# Mutations in a minibinder against 8-oxo-dGTP diphosphatase

The target is a bacterial 8-oxo-dGTP diphosphatase.

Target sequence: MNEHPHYLVAAGLIWRTDGQVLISRRLDSSAHAGCWELPGGKVEEGETVSQALVREIQEELAVVIEAGTEFNRVTHDYGSYTVTLVGLHARFIGGEPQALGVAEWRWIDPAEMLTFTFPPANTRLFEAKWNEQPQ

Starting binder sequence: MRSEKEVLEEILQSLMRLYDIFQEAVEEADRRGELSEEEKRRLEYIGMDMRLAMAIVFILKKRAS

The predicted pose of the binder on its target:
């Protein structure tokens, strides 16, 4: 019987009209210091993944987005809890990004993503599911 | 015979052209009033999937080296 909690985490691939996407850098100074990520956060009780993404982006970056369709999800079992990271497309609506809950933010060409260091879970969102052998 | 990296580059260039054609067609249909708000939104997210596919193909190309 599984007695461990499950957490959902929303991650946004937030598109600007010119085709650039928004990434943010963690404040954490641990072993992941300097890591970039798709912005987002934990889904709270009573909200959908889309609602969580909209809320987290407003809180962390002070921007307004429209959450859209899911492009991928990955689940990882840490033993004491399980995390499902849900990647959603989102449309940038407005506001000037501010580093309110992150160390830094950038608009980048998606082709440049490999030039930045991402945590493994974020990287798995972009990979073809062949690593998981979905056949 | 082309290498895997060369094939992925061609796919990337083809996706870019297709995306441009797709966007132009959607804009034209929108100008004619042929799209509901739900249809516009659906097409916009299809466009995002196309752009994500381009990014993934680029990543695969880098891994081929």
């Amino acid at each position: 019987m599984n007695e461990h909690p499950h957490y959902l985490v929303a991650a946004g691939l937030i598109w600007r009209t010119d085709g650039q996407v928004l990434i943010s850098r963690r404040l954490d100074s641990s072993a992941h210091a300097g890591c970039w990520e798709l912005p987002g956060g934990k889904v709270e009780e009573g909200e959908t993944v889309s609602q969580a993404l909209v809320r987290e982006i407003q809180e962390e970056l002070a921007v307004v987005i429209e959450a859209g369709t899911e492009f991928n999800r990955v689940t990882h079992d840490y033993g004491s809890y399980t995390v499902t990271l849900v990647g959603l497309h989102a449309r940038f609506i407005g506001g000037e990004p501010q580093a309110l809950g992150v160390a830094e933010w950038r608009w980048i060409d998606p082709a440049e993503m490999l030039t930045f260091t991402f945590p493994p879970a974020n990287t798995r969102l972009f990979e073809a599911k062949w690593n998981e052998q979905p056949q | 015979m082309r290498s895997e990296k060369e094939v992925l580059e061609e796919i990337l260039q083809s996706l870019m052209r297709l995306y441009d054609i797709f966007q132009e067609a959607v804009e034209e249909a929108d100008r004619r009033g042929e799209l509901s708000e739900e249809e516009k939104r659906r097409l916009e997210y299809i466009g995002m999937d196309m752009r994500l596919a381009m990014a993934i193909v680029f990543i695969l190309k880098k891994r081929a080296s």

All structures and outcomes described here come from computation, and none has been measured in an experiment.

## Leu52Val

The first baseline is the starting binder, in which Leu52 on the second helix rests against target Leu13, Phe71 and His89. Consider Leu52Val. Relative to the baseline, predicted affinity is greatly lowered. No reliable bound structure emerges, and the mutation is dropped. Valine is shorter and branches next to the backbone, so it probably fits this largely hydrophobic patch less well.

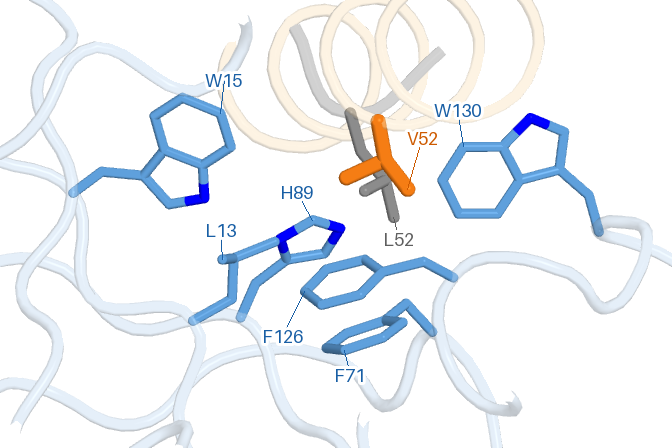
Leu52Val near target Leu13, Phe71 and His89, with the old side chain in gray, the new one in orange and target residues in blue. The close-ups each come from a single predicted structure, whose polar contacts are dashed; the text counts only contacts that most of the models share.

## Asp49Tyr/Arg51Lys/Leu60Met

Binder Asp49 hydrogen-bonds to target His89, while Arg51 lies against target Trp15 and Gly19, and Leu60 against target Trp130. Asp49Tyr/Arg51Lys/Leu60Met sharply weakens predicted binding, and the baseline stands. The design cannot be placed on the target with confidence. Replacing a small carboxylate with a bulky ring may disrupt the bond to His89, although any of the mutations could contribute.

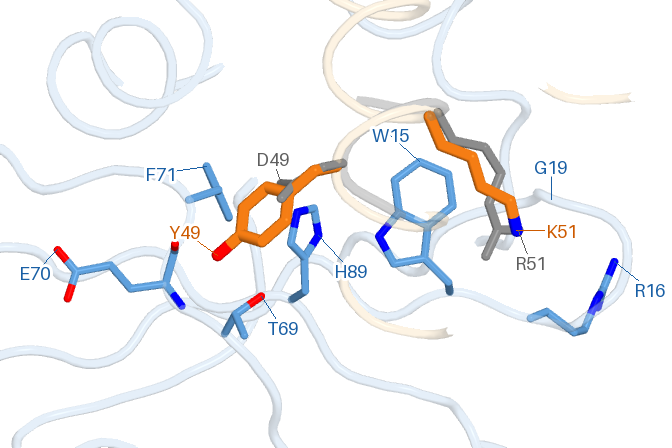
Arg51Lys and Asp49Tyr overlaid on the baseline pose, near target Trp15, Gly19 and His89.

## Glu44Asp/Lys62Glu/Arg63Tyr

Binder Glu44 forms a salt bridge with target Arg91, Lys62 contacts target Leu114, and Arg63 only grazes target Glu127. With Glu44Asp/Lys62Glu/Arg63Tyr, binding is predicted to be severely compromised. The binding mode is uncertain, and the design is set aside. The shorter aspartate may fall short of Arg91, but its effect cannot be separated from the loss of positive charge at positions 62 and 63.

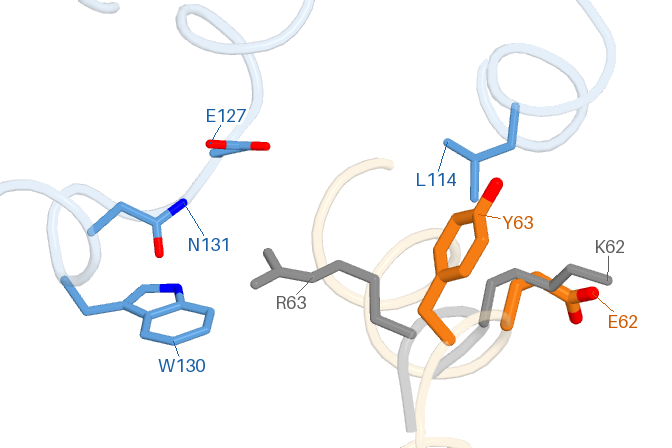
Arg63Tyr and Lys62Glu overlaid on the baseline pose, near target Leu114 and Glu127.

## Glu44Asp/Asp49Gln/Ala55Arg

Binder Glu44 and Asp49 pair with target Arg91 and His89, respectively, and Ala55 touches target Pro110. Should the binder carry Glu44Asp/Asp49Gln/Ala55Arg, its affinity is expected to fall steeply. No dependable complex is obtained, and the baseline is retained. The design alters both polar pairings and puts a charge beside a nonpolar surface, any of which could be costly.

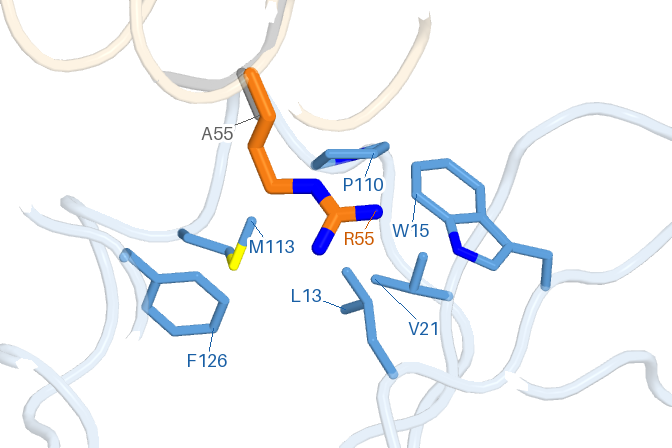
Ala55Arg overlaid on the baseline pose, near target Leu13, Trp15, Val21 and Pro110.

## Asp49Thr

Consider Asp49Thr, a single mutation of the binder residue that hydrogen-bonds to target His89. Predicted affinity is far below that of the baseline. The design has no well-defined position on the target and is discarded. Threonine can form hydrogen bonds, but its neutral hydroxyl sits closer to the backbone and probably cannot stand in for the carboxylate.

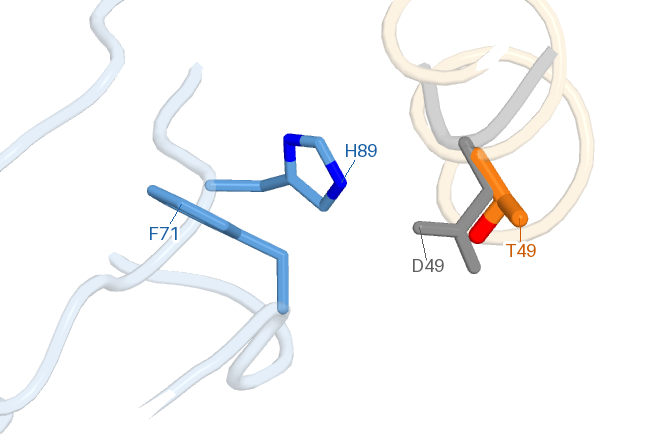
Asp49Thr overlaid on the baseline pose, beside target Phe71 and His89.

## Asp49Glu/Arg51Leu/Ile59Val

In the baseline, Asp49 bonds to target His89, Arg51 meets target Trp15 and Gly19, and Ile59 meets target Leu114. Asp49Glu/Arg51Leu/Ile59Val greatly weakens modelled binding and is not adopted. Its contacts cannot be assigned reliably. Glutamate keeps the charge at position 49 but may carry it out of alignment with His89; this design alone does not identify the mutation responsible.

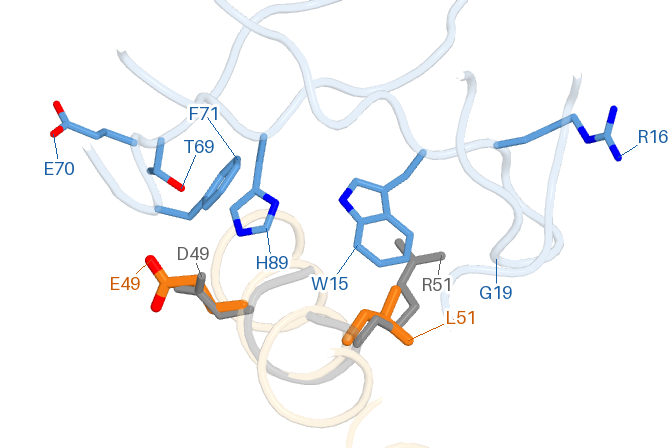
Arg51Leu and Asp49Glu overlaid on the baseline pose, near target Trp15, Gly19 and His89.

## Met48Glu/Arg51Pro/Phe58Val

Binder Met48 nestles among target Trp15, His89 and Arg91. Arg51 lies on target Trp15 and Gly19, and Phe58 on target Ala111. If Met48Glu/Arg51Pro/Phe58Val is introduced, predicted binding is badly compromised. No convincing complex forms in the model, so the baseline remains. Proline may distort the binding helix, and glutamate brings a charge to a site that methionine fills with a nonpolar chain.

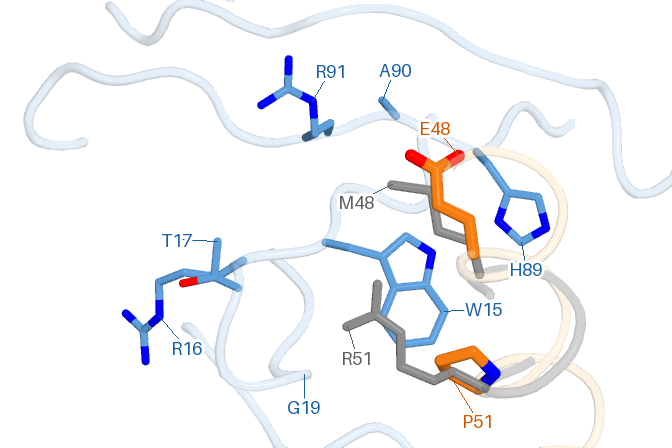
Arg51Pro and Met48Glu overlaid on the baseline pose, near target Trp15, Gly19, His89 and Arg91.

## Leu52Tyr/Ala55Arg/Lys62His

Binder Leu52 contacts target Leu13, Phe71 and His89, while Ala55 and Lys62 contact target Pro110 and Leu114, respectively. Should the binder carry Leu52Tyr/Ala55Arg/Lys62His, computed affinity falls by a wide margin. The pose is unresolved, and none of the mutations is kept. A rigid tyrosine ring and a charged arginine may both suit the hydrophobic center poorly, though neither is tested alone.

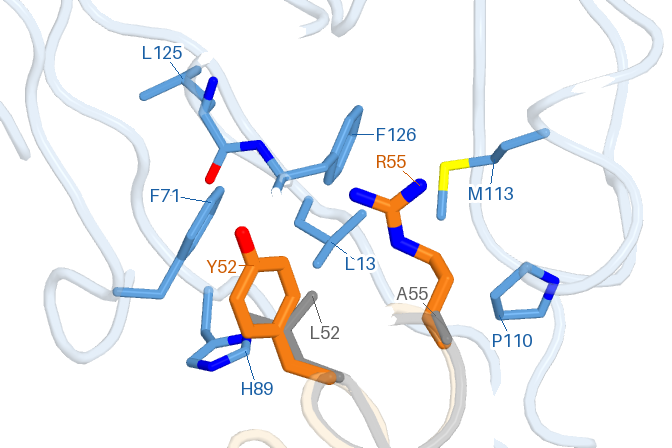
Leu52Tyr and Ala55Arg overlaid on the baseline pose, near target Leu13, Phe71, His89 and Pro110.

## Arg51Tyr

Consider Arg51Tyr, which replaces the binder side chain lying along target Trp15 and Gly19. Relative to the baseline, predicted affinity is much reduced. The model finds no trustworthy placement, and the mutation is rejected. A broad, stiff ring may be hard to accommodate so close to the target, but there are no reliable new contacts to confirm this.

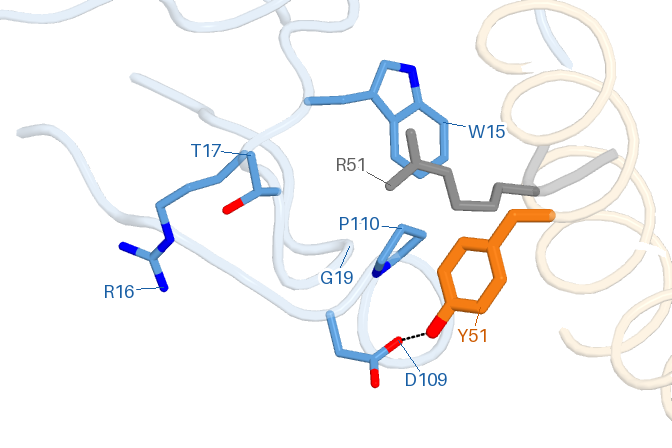
Arg51Tyr near target Trp15, Gly19 and Pro110.

## Met48Leu/Leu52Phe/Ile56Met

Binder Met48 contacts target Trp15, His89 and Arg91, Leu52 contacts target Leu13, Phe71 and His89, and Ile56 just brushes target Phe126. Met48Leu/Leu52Phe/Ile56Met strongly weakens predicted binding, leaving the baseline in place. The bound arrangement is uncertain. All the new residues are hydrophobic, which suggests that shape matters here as well as nonpolar character.

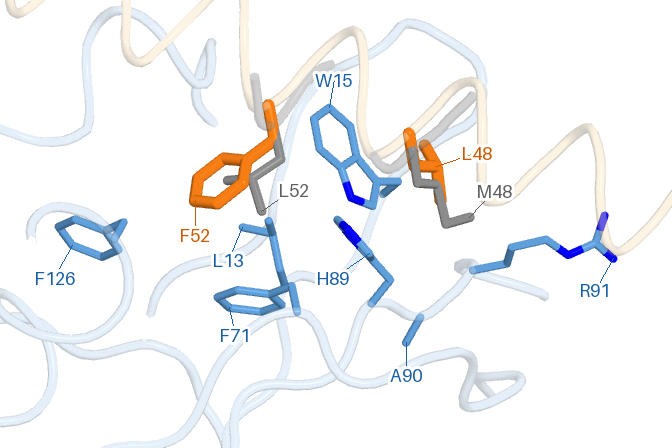
Leu52Phe and Met48Leu near target Leu13, Trp15, Phe71 and His89.

## Phe58Gln

Binder Phe58, toward the end of the second helix, rests on target Ala111. If Phe58Gln is made, predicted binding is improved, and this design becomes the baseline. Gln58 keeps the contact with Ala111, and binder Lys62 gains a hydrogen bond to the backbone of that same target residue. The small alanine offers an aromatic ring little to cover, so a flexible, polar side chain may suit this edge better and let the neighboring lysine approach.

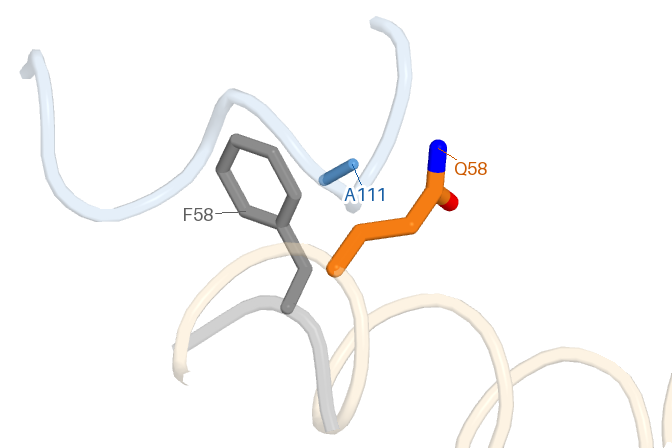
Phe58Gln beside target Ala111.

## Asp49Glu

In the new baseline, Asp49 still hydrogen-bonds to target His89. Should the binder carry Asp49Glu, its affinity is expected to drop sharply. No credible pose remains, and aspartate is retained. Because the mutation adds only a methylene group and preserves the charge, the site appears to depend on the exact position of the carboxylate.

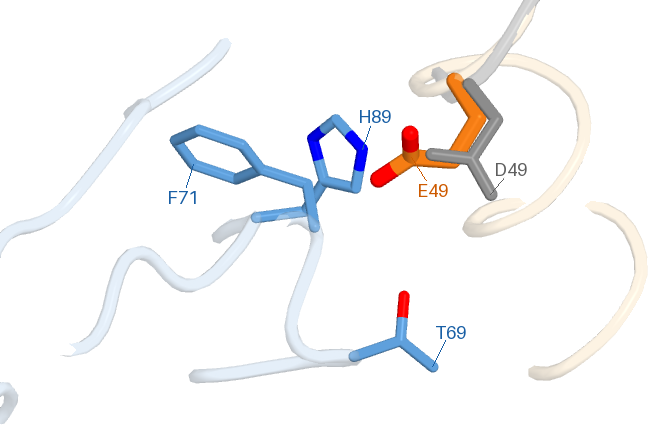
Asp49Glu overlaid on the baseline pose, near target Thr69, Phe71 and His89.

## Met48Phe/Asp49Ser/Leu52Ile

Binder Met48, Asp49 and Leu52 all meet target His89. Met48 also touches target Trp15 and Arg91, and Leu52 touches target Leu13, Phe71 and, in this baseline, Phe126. Consider Met48Phe/Asp49Ser/Leu52Ile. Predicted affinity is greatly lowered, and the baseline is unchanged. The interface cannot be modelled with confidence. Reshaping these neighbors together probably spoils the fit around His89, but their separate effects are unknown.

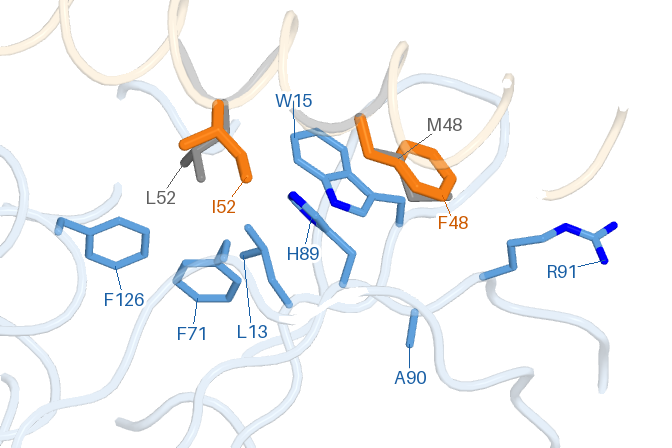
Met48Phe and Leu52Ile overlaid on the baseline pose, near target Trp15, Phe71, His89 and Phe126.

## Asp49Leu

Asp49Leu exchanges the binder's hydrogen-bond partner for target His89 for a nonpolar residue of similar shape. The mutation markedly weakens predicted binding and is dropped. No reliable docking is found. Leucine cannot bond to the histidine ring through its side chain, so this result and those for threonine and glutamate together point to a need for both the chemistry and the length of aspartate.

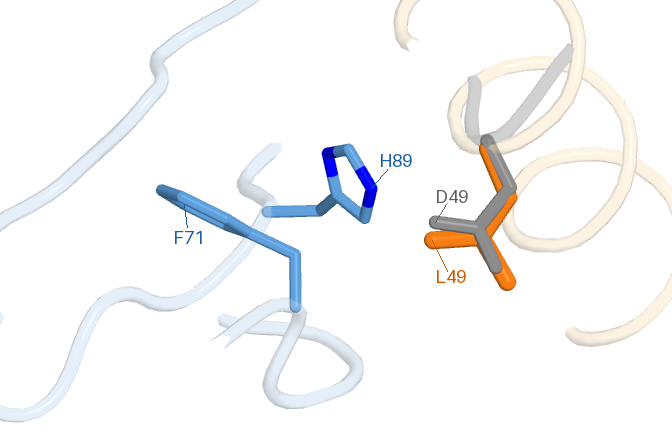
Asp49Leu overlaid on the baseline pose, beside target Phe71 and His89.

## Arg41Tyr/Leu52Met/Ile59Met

Binder Arg41 forms a salt bridge with target Glu66 and also lies against the like-charged target Arg91. Leu52 contacts target Leu13, Phe71, His89 and Phe126, and Ile59 contacts target Ala111 and Leu114. With Arg41Tyr/Leu52Met/Ile59Met, binding is predicted to be heavily compromised, and the baseline holds.

Tyr41 scarcely reaches Glu66, Met52 keeps the partners of the leucine, and Met59 retains Leu114 but loses Ala111. The missing salt bridge is a plausible cause, although the flexible methionines may also contribute.

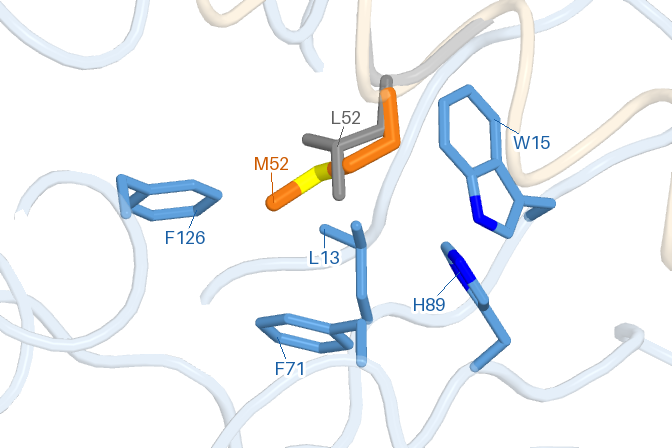
Leu52Met near target Leu13, Phe71, His89 and Phe126.

## Tyr45Met

Binder Tyr45 lies across target Gly68, Thr69, His89 and Arg91 and hydrogen-bonds to the backbone of target Glu66. Should the binder carry Tyr45Met, predicted affinity falls substantially. The design lacks a dependable pose and is discarded. Methionine has neither the hydroxyl nor the flat ring, which probably suits the shallow surface over Gly68.

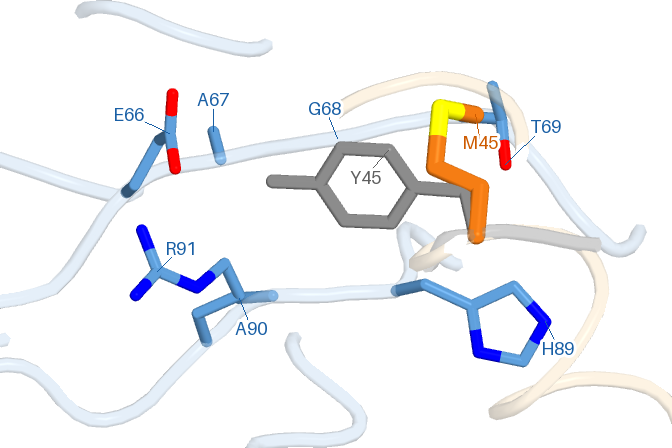
Tyr45Met overlaid on the baseline pose, near target Glu66, Gly68, Thr69 and His89.

## Leu52Glu

Consider Leu52Glu, at the binder position surrounded by target Leu13, Phe71, His89 and Phe126. Relative to the baseline, modelled affinity is far lower. No bound structure can be trusted, and leucine stays. Burying a carboxylate among mostly nonpolar residues probably costs more in lost hydration than a pairing with His89 could repay.

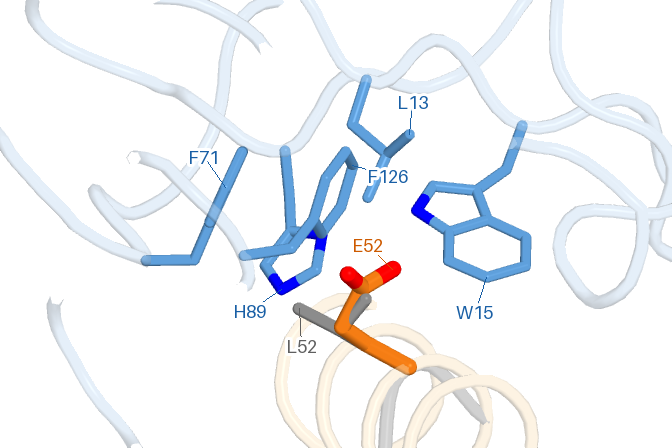
Leu52Glu overlaid on the baseline pose, near target Leu13, Phe71, His89 and Phe126.

## Arg51Gly/Ala55Phe/Ile59Val

In the baseline, Arg51 contacts target Trp15, Ala55 contacts target Pro110, and Ile59 contacts target Ala111 and Leu114. Arg51Gly/Ala55Phe/Ile59Val greatly strengthens predicted binding, and all three mutations are carried forward with Phe58Gln.

The binder shifts on the target. Phe55 settles among target Leu13, Trp15, Val21, Pro110, Met113 and Phe126, and Val59 now meets target Met113 and Phe126. Gly51 only skims target Trp15 and Pro110. The first helix also engages: binder Met16 touches target Ala111, and binder Tyr19 lies against target Gly19 and hydrogen-bonds to its backbone. In exchange, binder Tyr45 loses target His89, Leu52 loses target Leu13, and Lys62 loses its hydrogen bond to target Ala111.

Phenylalanine appears to fill a hydrophobic pocket that alanine leaves largely empty and that would suit arginine poorly. The smaller residues at positions 51 and 59 may allow the shift, so no single mutation can be credited.

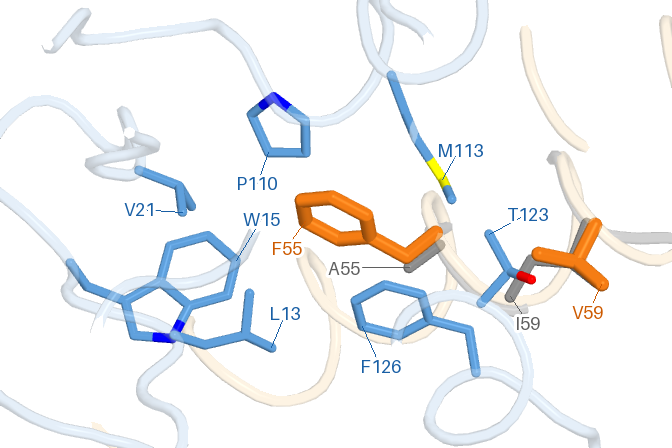
Ala55Phe and Ile59Val, with the previous binder overlaid on the new pose, near target Leu13, Trp15, Val21, Pro110, Met113 and Phe126.

## Gln23Asn/Leu52Trp/Gln58Ile

Binder Gln23, on the first helix, lightly touches target Thr17, Asp18 and Gly19, and Leu52 contacts target Phe71, His89 and Phe126. Gln58 now rests on target Ala111, Met113 and Leu114 and hydrogen-bonds to the backbone of target Pro110, Met113 and Leu114. If Gln23Asn/Leu52Trp/Gln58Ile is introduced, predicted binding is severely compromised, and the baseline is kept. The pose becomes unreliable. Tryptophan may crowd position 52, and the isoleucine side chain cannot make the hydrogen bonds of glutamine.

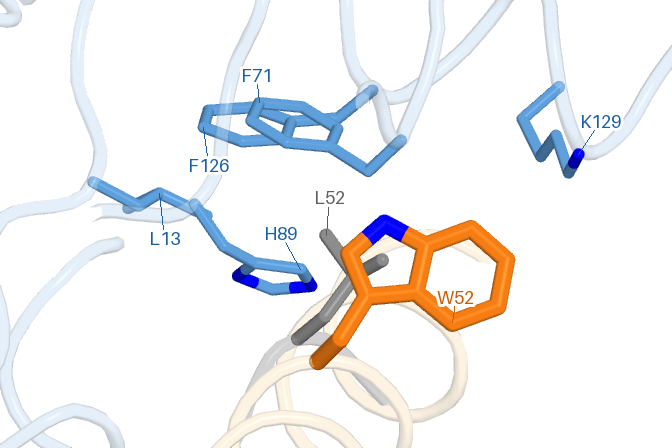
Leu52Trp near target Phe71, His89 and Phe126.

## The final design

The best design overall is Arg51Gly/Ala55Phe/Phe58Gln/Ile59Val. Its interface is modelled with confidence, and it is predicted to bind far better than the starting binder.

Final binder sequence: MRSEKEVLEEILQSLMRLYDIFQEAVEEADRRGELSEEEKRRLEYIGMDMGLAMFIVQVLKKRAS

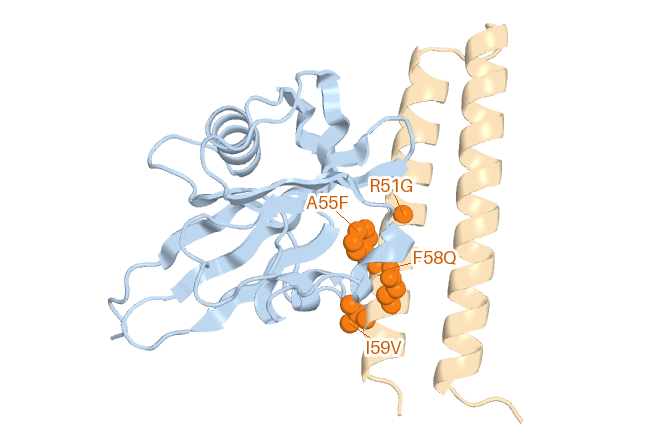
The whole final complex, with the target in pale blue, the binder in pale orange and side chains that differ from the start as orange spheres.

## What the predictions favor

The predictions favor a helix with a hydrophobic center and closely fitted polar contacts on either side. At the center, binder Phe55 fills the pocket around target Trp15, Val21 and Met113, Leu52 covers target Phe71, His89 and Phe126, and Met48 lies between target Trp15 and Arg91. Small residues at binder positions 51 and 59 accompany Phe55, though their separate value is untested.

On one side, the preferred residues are a short carboxylate at 49 for target His89, a tyrosine at 45 over target Gly68 and Thr69, and opposite charges at 41 and 44 for target Glu66 and Arg91. Evidence for the salt bridges comes only from combined mutations. On the other side, glutamine at 58 suits the backbone around target Pro110 to Leu114, with support from binder Met16 and Tyr19 on the first helix.

The predictions argue against replacing binder Asp49 or Leu52, even conservatively, against methionine at 45 and against tyrosine at 51. Charge at 48 or 55 and proline within the binding helix also appear unfavorable, although each is seen only alongside other mutations.